Scientist: Which surface of the target does this minibinder cover?

Colleague: Mostly strands and their adjoining loops, plus the start of a helix, on a putative conserved secreted protein from an unclassified Synechococcus. The structures and every shift in binding are computed, not measured.

Scientist: The target's sequence is MLALLASALVSLGEQDAWTNCLYNNKSIACRRQFLCTEAPCGVFKLEWIDGLSDVFTLQRPGVAKNVGFYSDSRGGEWMLRGYAGSFALKNLQNHNTIIFAMTLSQCRTSGLSDLCE

The 90-residue binder starts as GYEIMMKPNNPDYSGIILRIDKEDDDKARIHITTNKDDEQIEIDPVEVKKDDSPETIIDKIAKAIKDKLGVDVDAEVDNWEDNDIGISIN

This is the structural model for those sequences.
Amino acid sequence: MLALLASALVSLGEQDAWTNCLYNNKSIACRRQFLCTEAPCGVFKLEWIDGLSDVFTLQRPGVAKNVGFYSDSRGGEWMLRGYAGSFALKNLQNHNTIIFAMTLSQCRTSGLSDLCE
Amino acid sequence: GYEIMMKPNNPDYSGIILRIDKEDDDKARIHITTNKDDEQIEIDPVEVKKDDSPETIIDKIAKAIKDKLGVDVDAEVDNWEDNDIGISIN
Repeated sequence: MLALLASALVSLGEQDAWTNCLYNNKSIACRRQFLCTEAPCGVFKLEWIDGLSDVFTLQRPGVAKNVGFYSDSRGGEWMLRGYAGSFALKNLQNHNTIIFAMTLSQCRTSGLSDLCE
Repeated sequence: GYEIMMKPNNPDYSGIILRIDKEDDDKARIHITTNKDDEQIEIDPVEVKKDDSPETIIDKIAKAIKDKLGVDVDAEVDNWEDNDIGISIN
């Protein structure tokens, strides 16, 4: 009776539902998956309904309220701004812009909880 | 330029997402969505003019949301680089 050690699992971050998102002002469904189990979570995956995805990693907090600076998996640098569960993620080099949202309740329990106000 | 960020005064709704559909050089249509309980809700789009102030645009959007959902919104304007209608968040 020694199977107990095999059942210890590390919880992965939550994945939210498909929601309406914007990429450069064009509607496309996306969802977030936080890749850590503790808040604040510095790593999240953004998955698009067409099967493409990016992973964003927090590099540093911003000076302004509700701002963080993230890198993507290709070395792109992005500024993330949050306001009451709405988020704008802007590429600092080419100005590509991603908009996504969650409810304020979801935001406060998410890996982006420090950006919800 | 500027961005308009809108917060519903009901925590069960997501932040407001605004999508701009430019109709001609002088006017655009703003498409408004939010979510509740993982259900996407579309609000009737609003017409805005190139010369509308951020406050006028906010008032039009807030009225559309109030009319459809009975929900008040707060807004924040964040000045940014361009002078185009820079509506991106909520």

What do the binder swaps E76→A and D78→S do?

Colleague: Predicted affinity stays about the same, so the start remains the working design. Both sit on the binder's sixth strand. Alanine still rests against target Y83, while serine gives up the salt bridge to target R81, suggesting that bridge is dispensable here.

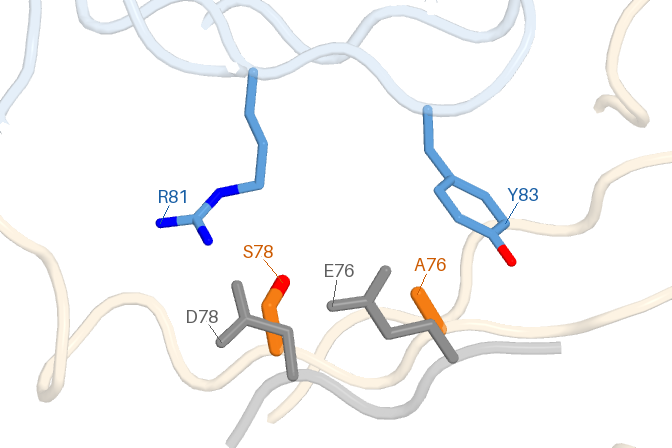
E76→A and D78→S near target R81 and Y83, with old side chains gray, new ones orange and target residues blue. In every panel, a dashed line is a polar contact in that particular model; the description keeps to bonds found in a majority of the models.

Scientist: What about M5→N, on the first strand, with E76→K?

Colleague: Predicted binding is essentially unchanged, and neither swap is kept. Both positions still touch target Y83. Binder D78 loses its bridge to target R81, again at no evident net cost.

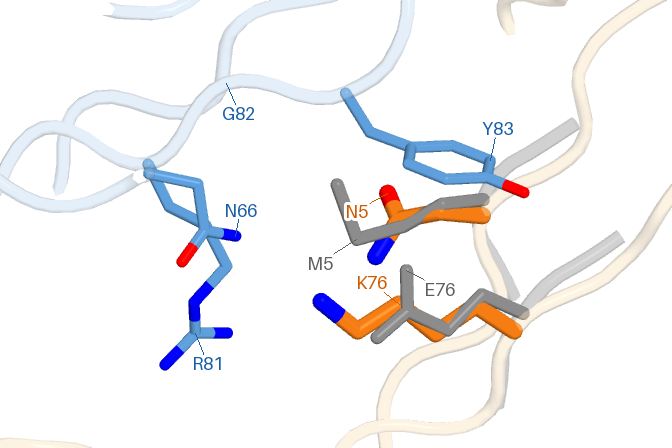
M5→N and E76→K near target R81, G82 and Y83.

Scientist: And M5→W?

Colleague: Predicted affinity increases, and this becomes the working design. Methionine lay against target Y83; tryptophan also covers R81, G82, S86, F87 and A88. Its broad, flat ring probably buries more of these target strands and the turn between them.

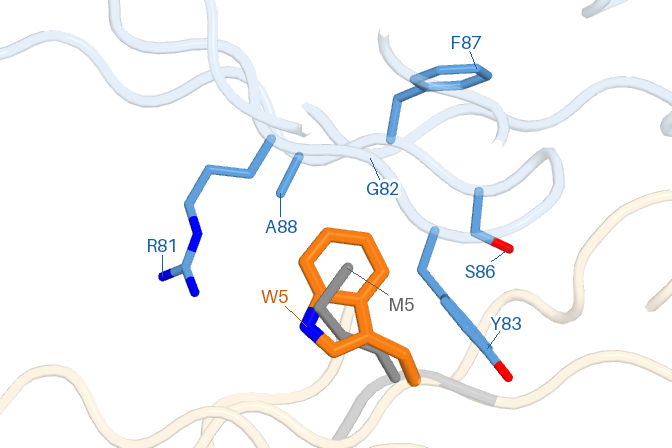
M5→W with target R81 to Y83 and S86 to A88.

Scientist: How does a round with S14→A and E76→L go?

Colleague: The design is predicted to bind better, and both swaps carry forward. In a binder loop, alanine keeps serine's contacts with target M102 and T103 and adds A101. Leucine meets target Y83 as glutamate did, while binder W5 loses touch with target G82. Less polar side chains may be easier to bury here, though neither swap can be credited alone.

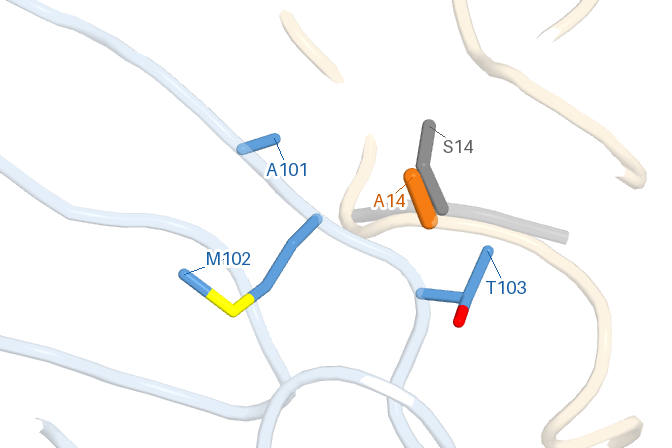
S14→A beside target A101, M102 and T103.

Scientist: What happens with D38→G?

Colleague: It is far less likely to bind, by the model, so aspartate stays. This loop residue leaned on target A17, and the variant cannot be placed reliably on the target. Glycine removes the side chain and may also loosen the loop.

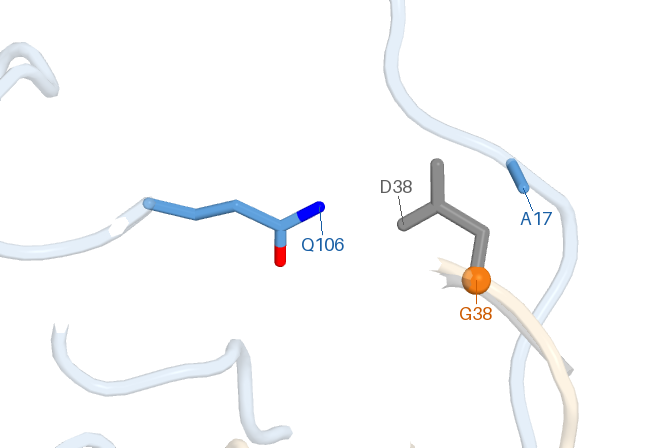
D38→G overlaid on the earlier pose, near target A17 and Q106.

Scientist: Suppose W5→M comes with W80→E?

Colleague: Predicted affinity decreases sharply, and both are dropped. Methionine no longer reaches target A88. Binder W80 only grazed target K90, and glutamate finds no lasting partner. Contacts with target T19, K26 and I99 also disappear elsewhere, so the damage may be spread across the interface.

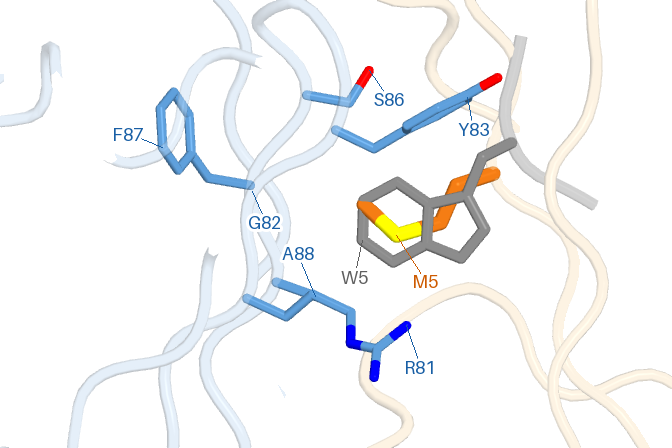
W5→M beside target R81, Y83 and A88.

Scientist: What does the binder swap G86→Y do?

Colleague: That variant is predicted to bind far worse and is set aside. The loop glycine just brushed target K90; with tyrosine, no dependable arrangement emerges. Perhaps the ring has no room, or the loop needs glycine's backbone freedom.

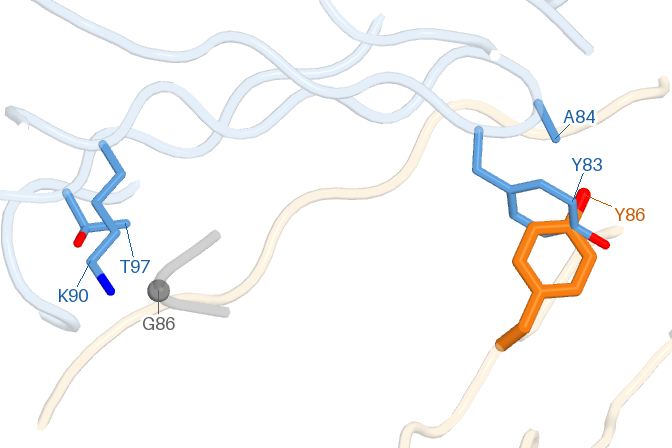
G86→Y superimposed on the earlier pose, with target Y83, A84, K90 and T97.

Scientist: And T33→D together with D59→E?

Colleague: The pair is more likely to bind, by the model, and joins the working design. On the third strand, aspartate keeps threonine's hydrogen bond to target N20 and also nestles against it, although binder N35 loses its packing against target T19. A carboxylate is a good acceptor for asparagine's amide. Binder position 59, in a helix, has no stable target contact either way, making position 33 the likelier contributor.

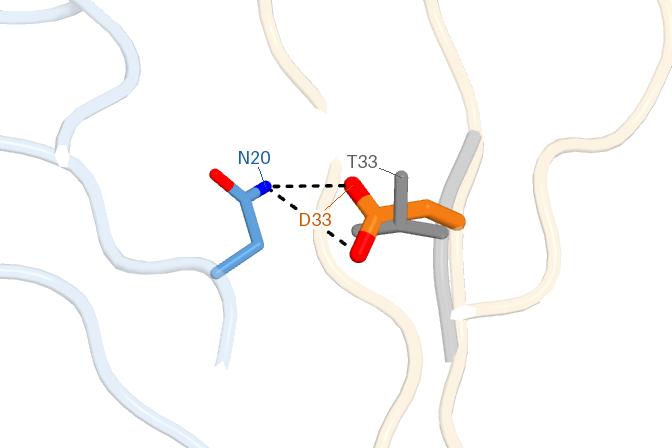
T33→D beside target N20.

Scientist: How about combining W5→M and D38→G?

Colleague: Predicted affinity decreases greatly, so the working design stands. Binder position 5 retreats to target Y83 alone, and position 38 lets go of target A17. The binder shifts, losing hydrogen bonds to target M102 and S27 and packing against N20. This fits the earlier result for D38→G alone.

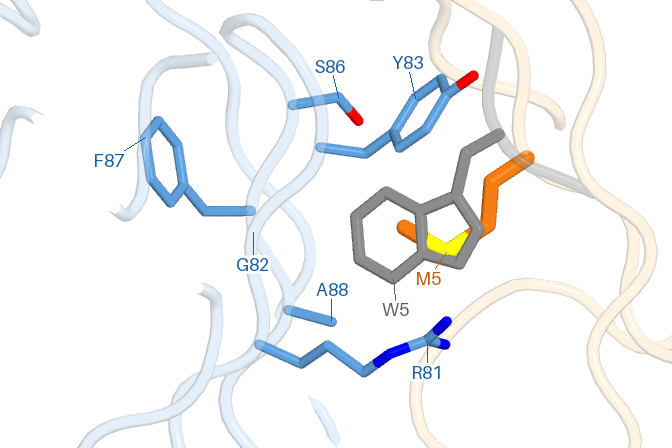
W5→M with target Y83 and its neighbors.

Scientist: What comes of D33→T with E81→G?

Colleague: This version is predicted to bind worse and is not kept. Threonine retains the hydrogen bond to target N20 but loses the close fit, while binder N35 regains target T19. Binder position 81, in a loop, holds no target contact before or after. That again points to aspartate at 33, though glycine could contribute by adding flexibility.

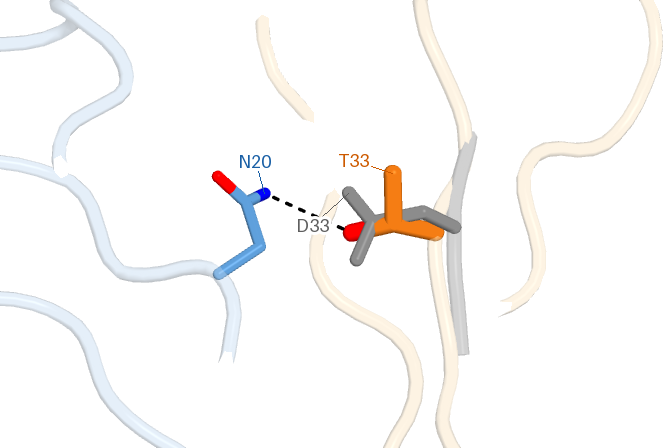
D33→T beside target N20.

Scientist: What about a round with Y13→F and R19→M?

Colleague: Binding becomes far less likely, by the model, and both are discarded. On the second strand, arginine lay along target L22, N25 and K26 and hydrogen-bonded to S27; the loop tyrosine only skimmed target T103 and L104. The variant's placement is uncertain. Losing arginine's polar tip is a plausible cause, but the swaps aren't separated.

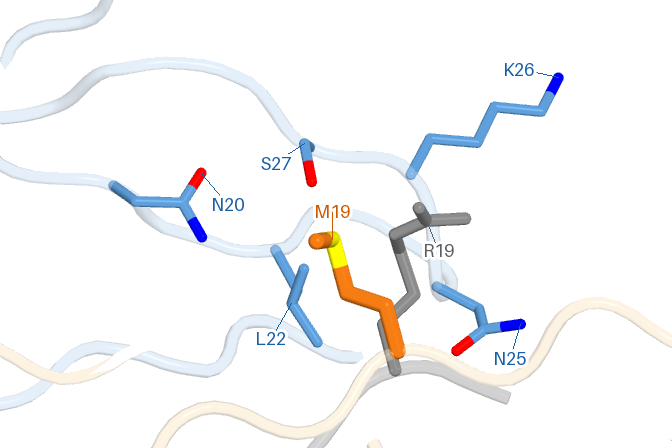
R19→M overlaid on the earlier pose, near target L22, N25, K26 and S27.

Scientist: And W5→M by itself?

Colleague: Predicted affinity decreases, so tryptophan stays. Methionine covers most of the same patch but misses target A88, supporting the idea that the ring's breadth matters. The loss is smaller than when W80→E or D38→G came along, suggesting those swaps did harm of their own.

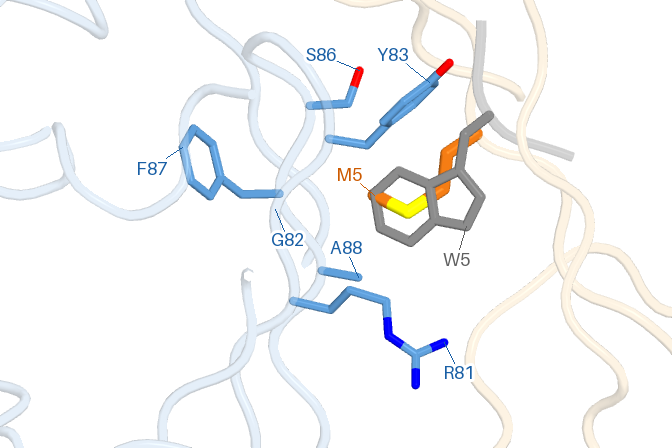
W5→M among target R81, Y83, F87 and A88.

Scientist: How do L18→T and D33→R fare?

Colleague: The result is predicted to bind much worse, and neither is adopted. Binder L18, on the second strand, lightly touched target L22, while D33 held target N20. No trustworthy pose remains. Arginine may be too long for aspartate's spot, or threonine may disturb the binder's own packing.

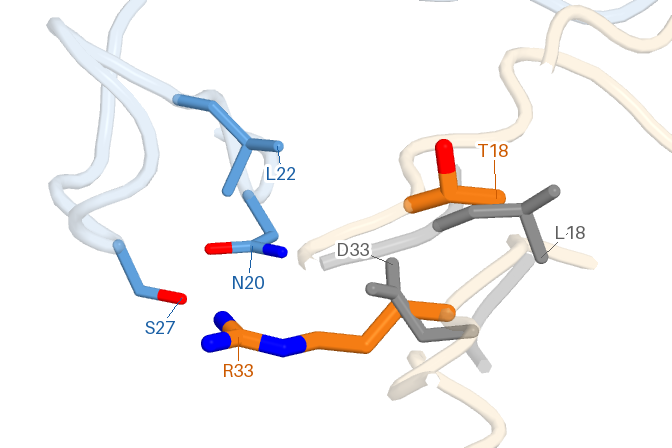
L18→T and D33→R laid over the earlier pose, with target N20, L22 and S27.

Scientist: What of N35→K with Q40→E?

Colleague: There is a large decrease in predicted affinity, leaving the working design as it is. Binder N35, on the third strand, had glancing contact with target T19 and T103, and Q40, on the fourth, sat against target N20. The new contacts can't be read with confidence. Added charges may suit this patch poorly, but the cause is unresolved.

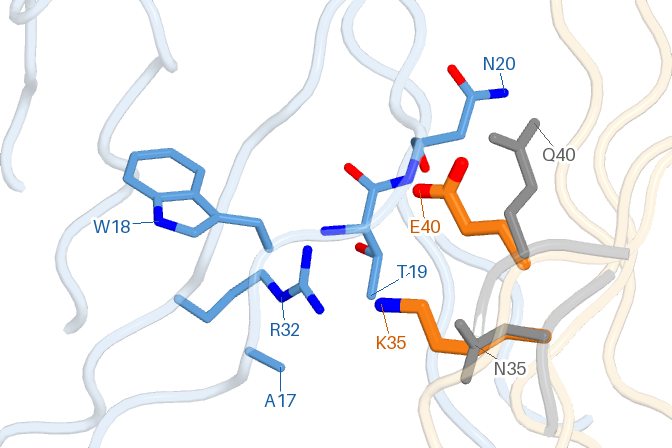
N35→K and Q40→E superimposed on the earlier pose, near target A17, T19 and N20.

Scientist: And E3→Q with D78→W?

Colleague: By the model, that design is much less likely to bind, so both acids stay. From the first and sixth strands, each formed a salt bridge with target R81. The variant has no reliable placement. Losing the D78 bridge was tolerated earlier, so the trouble may be losing E3's charge, losing both charges, or adding tryptophan's bulk.

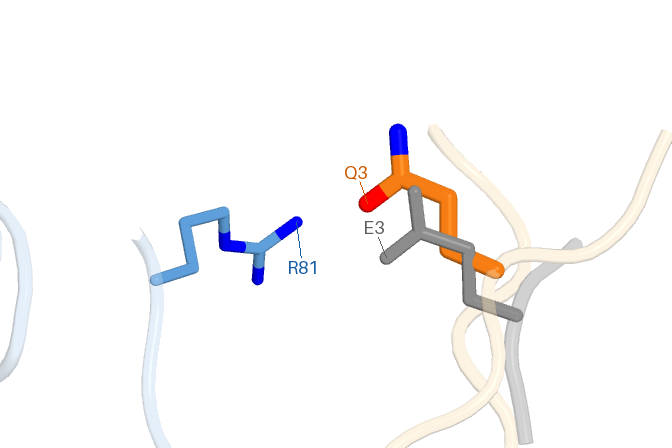
E3→Q overlaid on the earlier pose, beside target R81.

Scientist: What happens with W5→M and R19→K?

Colleague: Predicted affinity decreases steeply, and neither carries forward. Tryptophan covered the patch around target Y83, and arginine reached target S27; where their replacements sit is unclear. The loss exceeds that from W5→M alone, suggesting lysine's charge can't substitute for arginine's flat, hydrogen-bonding end.

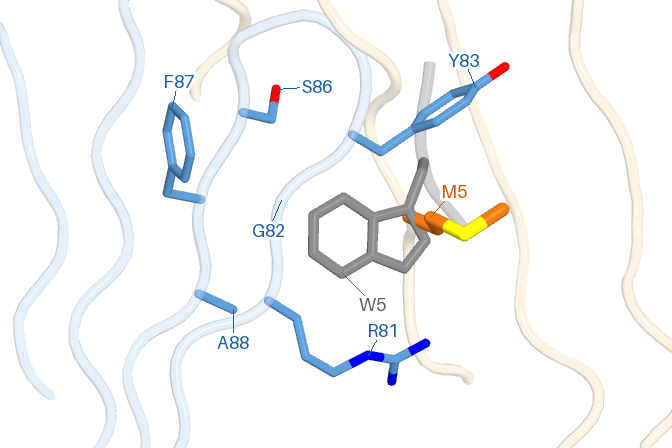
W5→M laid over the earlier pose, near target R81, Y83 and A88.

Scientist: Which design comes out best overall?

Colleague: The one carrying M5→W, S14→A, T33→D, D59→E and E76→L. It is predicted to bind far better than the start, with a confidently modelled interface. Its sequence is GYEIWMKPNNPDYAGIILRIDKEDDDKARIHIDTNKDDEQIEIDPVEVKKDDSPETIIEKIAKAIKDKLGVDVDALVDNWEDNDIGISIN

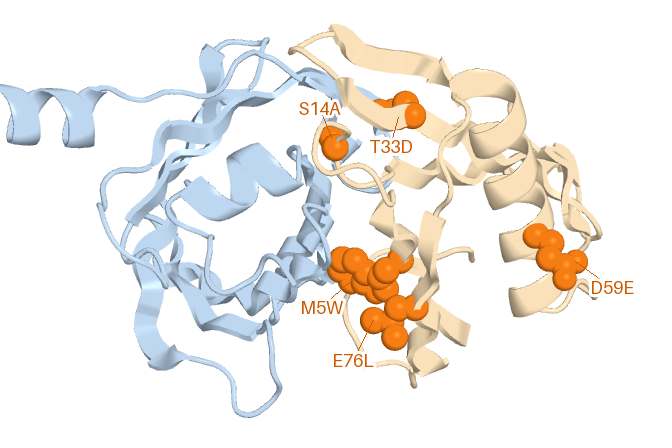
The whole final complex, with the target pale blue, the binder pale orange and side chains changed from the start as orange spheres.

Scientist: So what does this target want from a binder?

Colleague: The predictions favor a broad aromatic at binder position 5, spanning target Y83 and A88, and keeping binder D38 and G86 in their loops. Single swaps support those choices. Paired swaps suggest aspartate at 33 against target N20, arginine at 19 reaching target S27, and an acid, perhaps binder E3, facing target R81. Small A14 and nonpolar L76 on the binder are favored together, although position 76 seems tolerant.

The modelled interface also rests on positions never varied: binder I17 fills a hydrophobic patch of target L22, I99, F100 and A101, while binder P11 and G15 make backbone hydrogen bonds along target M102 to S105.

On the binder, the predictions disfavor shrinking W5 to methionine, glycine at 38 and tyrosine at 86. Less certainly, since these came in pairs, they argue against methionine or lysine at 19, arginine at 33, new charges at 35, 40 or 80, and replacing both acids that face target R81.